Interviewer: How does a small helical binder grip a surface where greasy leucine and methionine side chains lie among serines and charged glutamates? That is the problem posed by this site on a site-specific integrase from Shewanella pealeana.

The target sequence is: MITVCIYSFGSREAPIKKLSFIEAIREQIRVRHYSLQTEKSYLYWARYLIRYSQVQRARELMPSHIELFLCYLSNQRGVSASTQKQALCALVFAFKHVLGINTDGLNFPYAKAPSRIPQVLYQSV

The starting 70-residue minibinder is: SSGSAAYREKKKLQALEALKRPDNLTEEDIRILAEVFNASFNIIKRLVEEGKRNGLIEKVVEFFRRIILQ

Predicted complex (target, then binder):
């Protein structure tokens, strides 16, 4: 289980309690009154990132893990732009609110939205 | 495309060789890794730099190796 330390509001010298990374994400979702469906989605993507990156501790997660993971989703799993956006939202939330890590300036290739005339179709005809 | 699989295998081997010297990854090594991962040069470079900065370069190298060898 990957654990994090949670501070009361970021000004204390010692953590108030220890939670698993997943439990901490769940707590942060619930205090914001997000839906159960959003909770399930965010936890799905957090677990998937952990499996992909194979980190043993949440403190080993770095912003570029998100970028490379999103590239993997787009380029190797072929997920839709909508699915990639869902992953991005979940992981930015987890990094910001649980890890306290700045994710401004993430840069990665977005999954292609279907166009009315895809370039692949032009080239294959 | 007939040489495509051989080319990709050669690049994977080059990447694995570079990963034996994690403290001496060059820009060319990063380009090879980026090609193997089908990711931009800048993403790979940032992950390596973040790994070095946070004392996690060995974890980053292990991650790269596992993805290459999967």
């Amino acid at each position: 289980m990957i654990t994090v330390c949670i501070y009361s509001f970021g000004s204390r010298e010692a953590p108030i309690k220890k939670l698993s990374f997943i439990e901490a994400i769940r707590e942060q979702i619930r205090v914001r009154h997000y839906s159960l469906q959003t909770e399930k989605s965010y936890l799905y993507w957090a677990r998937y990132l952990i499996r992909y990156s194979q980190v043993q501790r949440a403190r080993e997660l770095m912003p570029s893990h998100i970028e490379l993971f999103l590239c993997y989703l787009s380029n190797q799993r072929g997920v839709s732009a909508s699915t990639q956006k869902q992953a991005l939202c979940a992981l930015v939330f987890a990094f910001k609110h649980v890890l306290g890590i700045n994710t401004d300036g993430l840069n990665f290739p977005y999954a292609k939205a279907p166009s009315r005339i895809p370039q692949v179709l032009y080239q294959s005809v | 495309s007939s040489g495509s699989a051989a080319y990709r295998e050669k690049k994977k081997l080059q990447a694995l060789e570079a990963l034996k010297r994690p403290d001496n990854l060059t820009e060319e090594d990063i380009r090879i890794l980026a090609e193997v991962f089908n990711a931009s040069f800048n993403i790979i470079k940032r992950l390596v730099e973040e790994g070095k900065r946070n004392g996690l370069i060995e974890k980053v190298v292990e991650f790269f190796r596992r993805i290459i060898l999967q």

Designer: It has to cover nonpolar surface while leaving polar groups a partner or access to water. All the structures and outcomes here are computed, with each design judged at its predicted interface, and none is measured.

Interviewer: What does I43V do in the binder's third helix?

Designer: I43 rests against target E67, L68 and F108. The mutant underperforms the start in silico. Valine keeps the first two contacts but loses F108, probably because it is one carbon shorter, so isoleucine stays.

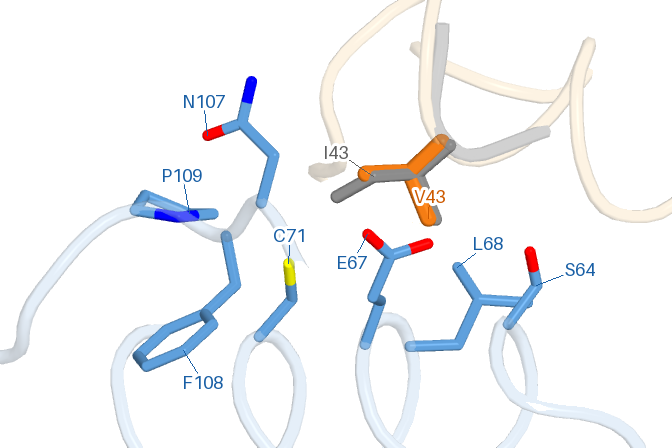
I43V near target E67, L68 and F108, with the old side chain gray, the new one orange and target residues blue. The close-ups each come from a single predicted structure, whose polar contacts are dashed; the text goes by what most predictions agree on, which may be fewer bonds.

Interviewer: And A39L, in the loop before that helix?

Designer: A39 only grazes target L68 and C71. Predicted affinity is lower with leucine. It packs against both, but binder F37 and I44 lose their hold on target L68, suggesting that the added bulk displaces existing contacts.

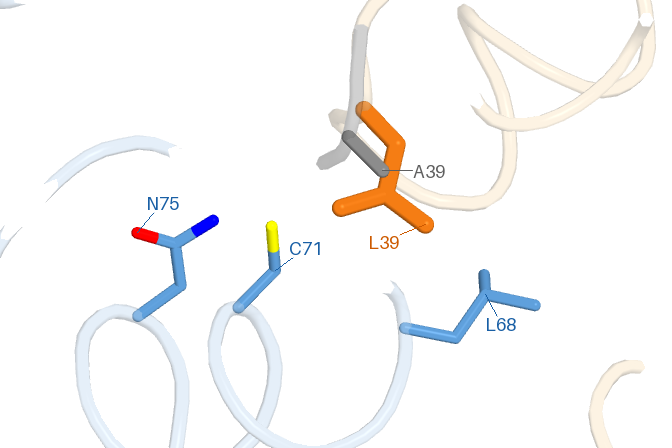
A39L beside target L68, C71 and N75.

Interviewer: What about F63I in the fourth helix?

Designer: F63 lies against target Y52, S53 and L68. The mutation is predicted to be severely damaging. No reliable binding arrangement emerges, so I can only infer that isoleucine cannot replace the broad ring.

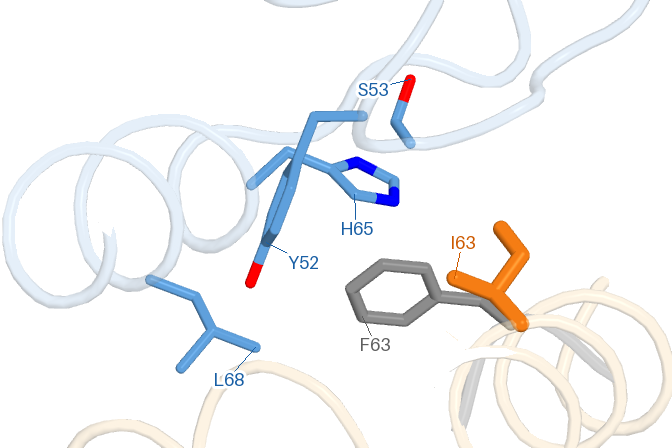
F63I laid onto the earlier pose, with target Y52, S53, H65 and L68.

Interviewer: How does G51A fare in the third helix?

Designer: G51 hardly reaches target M62. Alanine outperforms it in silico, and this mutant becomes the running best. The new methyl group packs against that methionine, and alanine may also steady the helix.

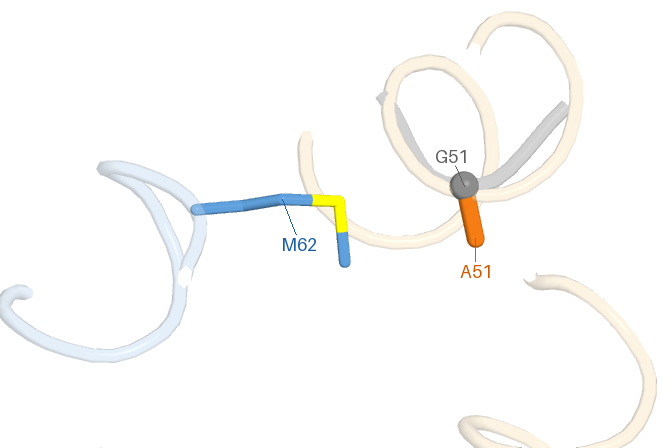
G51A next to target M62.

Interviewer: With A51 in place, what does I43V do?

Designer: I43 still meets target E67, L68 and F108, and predicted affinity again falls. The contact with F108 disappears as before, which supports the idea that reach matters here.

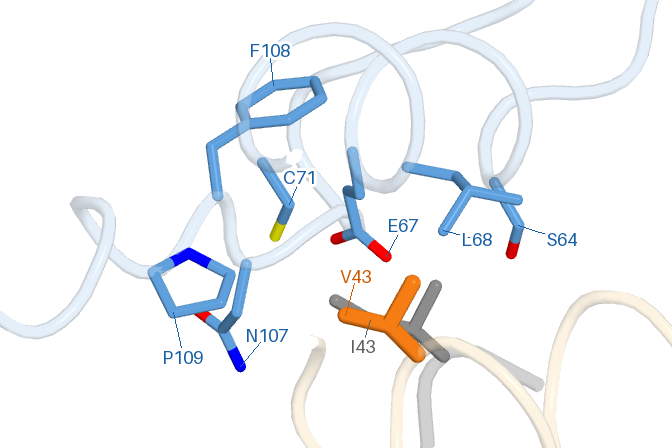
I43V among target E67, L68, F108 and P109.

Interviewer: What about L47E, one turn along?

Designer: L47 touches target S64 and H65, with a backbone hydrogen bond to the serine. The mutant underperforms badly in silico and cannot be placed with confidence. Burying a charge here is probably costly.

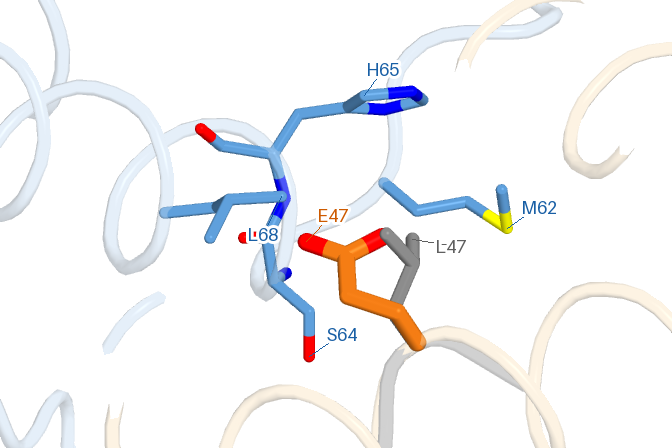
L47E superimposed on the earlier pose, with target M62, S64, H65 and L68.

Interviewer: And E50V, in the same helix?

Designer: E50 leans on target M62 and hydrogen-bonds to both the backbone and side chain of target S64. Valine is predicted to be very damaging. Its complex is uncertain, but a hydrocarbon side chain cannot make those bonds, which may explain the loss.

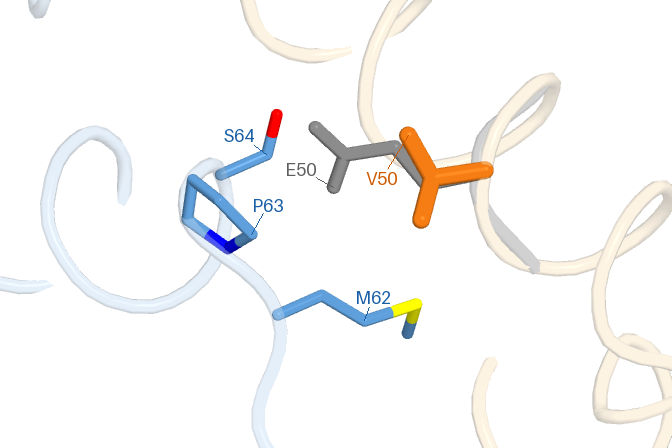
E50V overlaid on the earlier pose, with target M62, P63 and S64.

Interviewer: What happens with the larger E50I?

Designer: It replaces the same glutamate at target M62 and S64, and predicted affinity is far lower than for the running best. Again there is no dependable pose. More nonpolar surface apparently cannot substitute for hydrogen bonds.

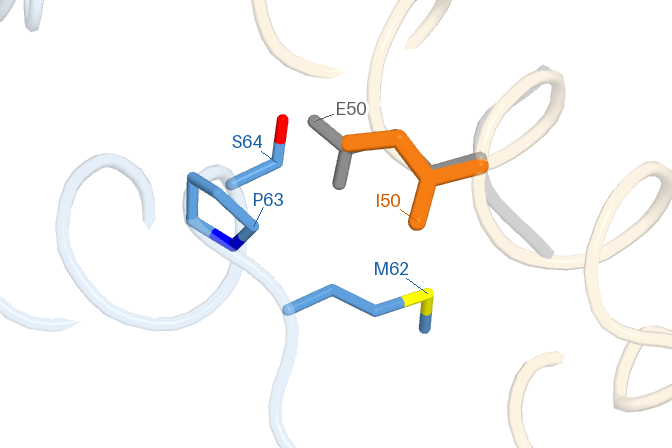
E50I overlaid on the earlier pose, with target M62, P63 and S64.

Interviewer: What does F63Y do?

Designer: It adds a hydroxyl to the ring that contacts target Y52, S53 and L68. This mutant underperforms by a wide margin in silico. Tyrosine keeps those contacts, hydrogen-bonds to target Y52 and reaches Q54, but binder I44 loses target L68. Accommodating the hydroxyl may cost more than the new bond returns.

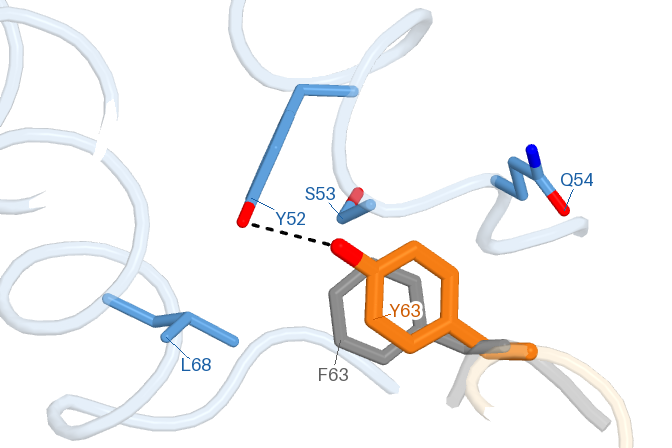
F63Y with target Y52, S53, Q54 and L68.

Interviewer: And F37I, in the second helix?

Designer: F37 sits against target L68. Predicted affinity is essentially unchanged, and the mutation is not carried forward. Isoleucine merely brushes target L68 and Q76, so the ring's packing seems to contribute little.

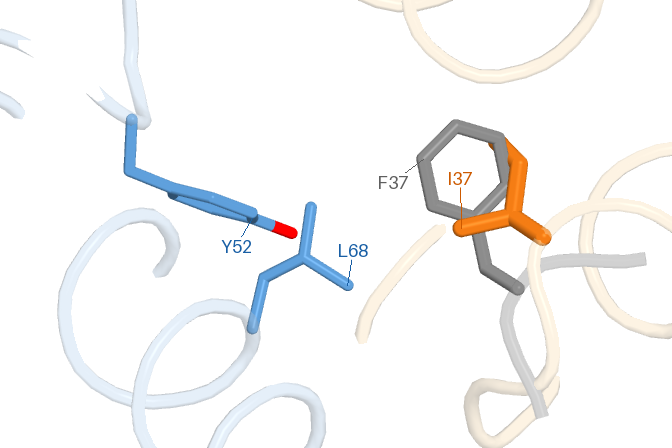
F37I near target Y52 and L68.

Interviewer: What about S40P, in the loop that follows?

Designer: S40 has no consistent contact with the target. Proline is predicted to be highly advantageous, and it joins G51A in the running best. Its ring settles against target C71 and P109, probably adding nonpolar contact while also stiffening the loop.

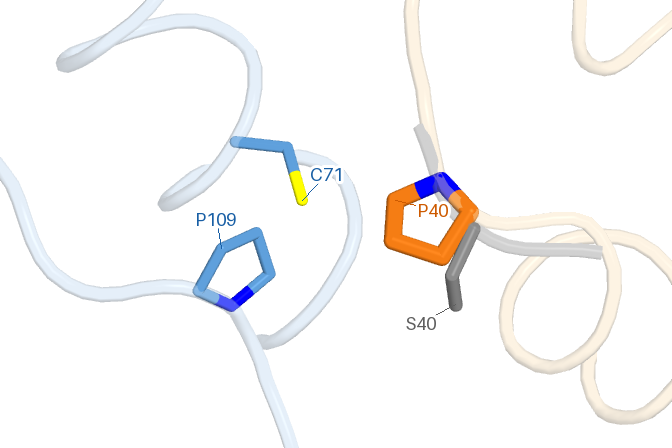
S40P beside target C71 and P109.

Interviewer: How does L56I fare in the fourth helix?

Designer: L56 contacts target E60 and M62. Predicted affinity drops sharply. Isoleucine touches both, though binder K59 loses its hydrogen bond to target Q56. Branching nearer the backbone may shift the helix, but the contacts do not fully explain so large an effect.

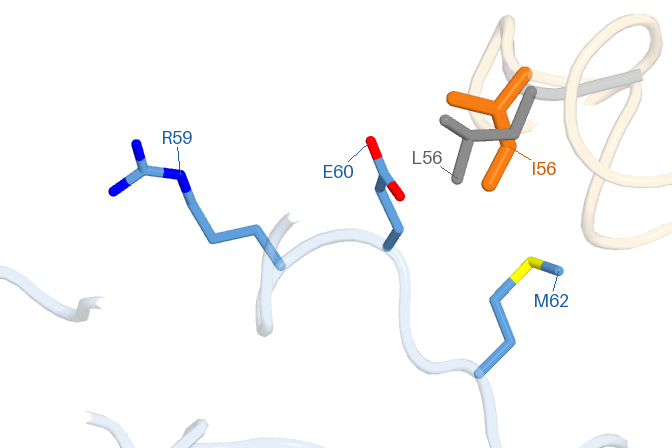
L56I with target R59, E60 and M62.

Interviewer: And E50N?

Designer: E50 still has its packing with target M62 and its bonds to S64. The mutant greatly underperforms in silico. Asparagine bonds to the serine's side chain but loses its backbone and the methionine. Polarity alone seems insufficient without glutamate's length or charge.

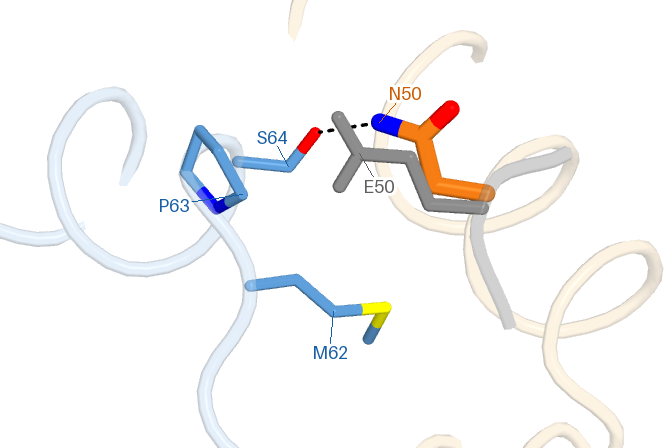
E50N near target M62, P63 and S64.

Interviewer: What does L56R do?

Designer: It replaces the leucine lying against target E60 and M62, and is predicted to be strongly damaging. Arginine touches the glutamate without forming a salt bridge and loses the methionine. Together with L56I, this suggests that both leucine's shape and its nonpolar character matter.

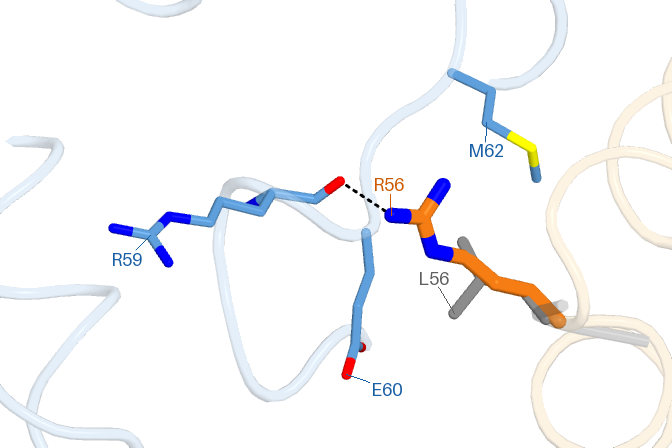
L56R with target R59, E60 and M62.

Interviewer: What about R46L in the third helix?

Designer: R46 forms a salt bridge with target E67 and a hydrogen bond to the backbone of target N107. With leucine, predicted affinity is much lower. It only skims target S64 and E67, and losing both polar links is the likely cause.

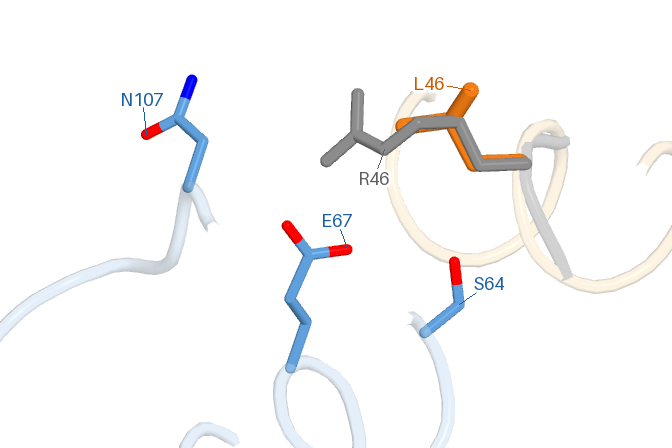
R46L beside target S64, E67 and N107.

Interviewer: And R46D?

Designer: That reverses the charge of the residue linked to target E67 and N107. It underperforms the running best in silico. Both links vanish, and aspartate sits near the target glutamate, where repulsion is likely. The contacts do not explain why the penalty is smaller than leucine's.

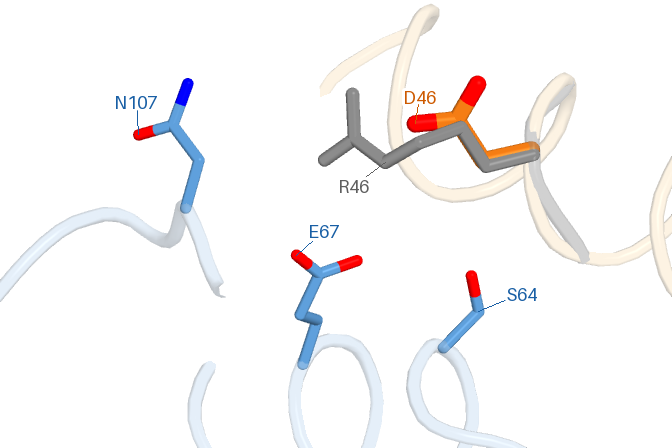
R46D beside target S64, E67 and N107.

Interviewer: How about F64I in the fourth helix?

Designer: F64 makes only glancing contact with target L68. The mutation is predicted to be tolerated, with no clear gain, so phenylalanine stays. Isoleucine has no steady target contact, suggesting a peripheral position. Binder F37 and N38 lose backbone hydrogen bonds to target Q76 and N75, and binder L47 loses target H65, at no evident cost.

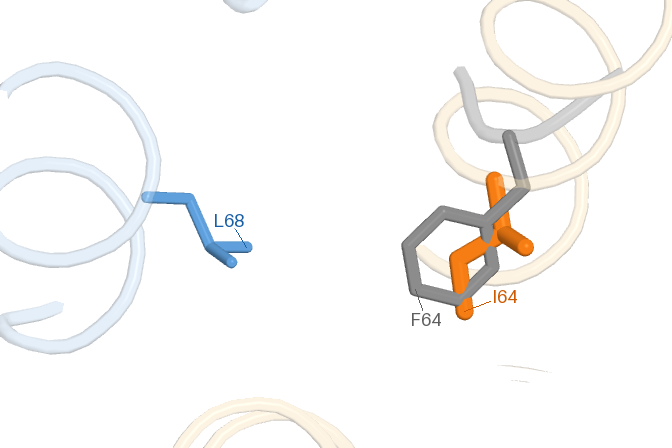
F64I near target L68.

Interviewer: Which design comes out best overall?

Designer: G51A+S40P, which has much higher predicted affinity than the start and a confidently modelled interface.

Its sequence is: SSGSAAYREKKKLQALEALKRPDNLTEEDIRILAEVFNAPFNIIKRLVEEAKRNGLIEKVVEFFRRIILQ

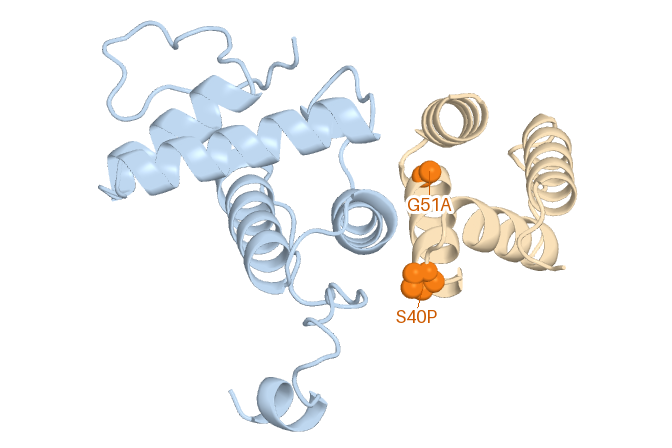
The whole final complex, with the target pale blue, the binder pale orange and the side chains from G51A+S40P as orange spheres.

Interviewer: What does this target want from a binder?

Designer: The predictions favor closely fitted nonpolar side chains: isoleucine at binder position 43 to reach target F108, leucine at 47 against target S64 and H65, leucine at 56 against target M62, and phenylalanine at 63 by target Y52 and L68. They also favor two long, charged anchors, binder R46 for target E67 and N107, and binder E50 for target S64. Compact additions help in the models where contact is sparse, namely proline at 40 and alanine at 51, while positions 37 and 64 tolerate isoleucine.

They argue against leucine's bulk at 39, a shorter side chain at 43, charge at 47 or 56, and shorter or nonpolar replacements for either anchor. Even close relatives, such as isoleucine at 56 or tyrosine at 63, carry large predicted costs, so an added contact should be weighed against the packing it may disturb.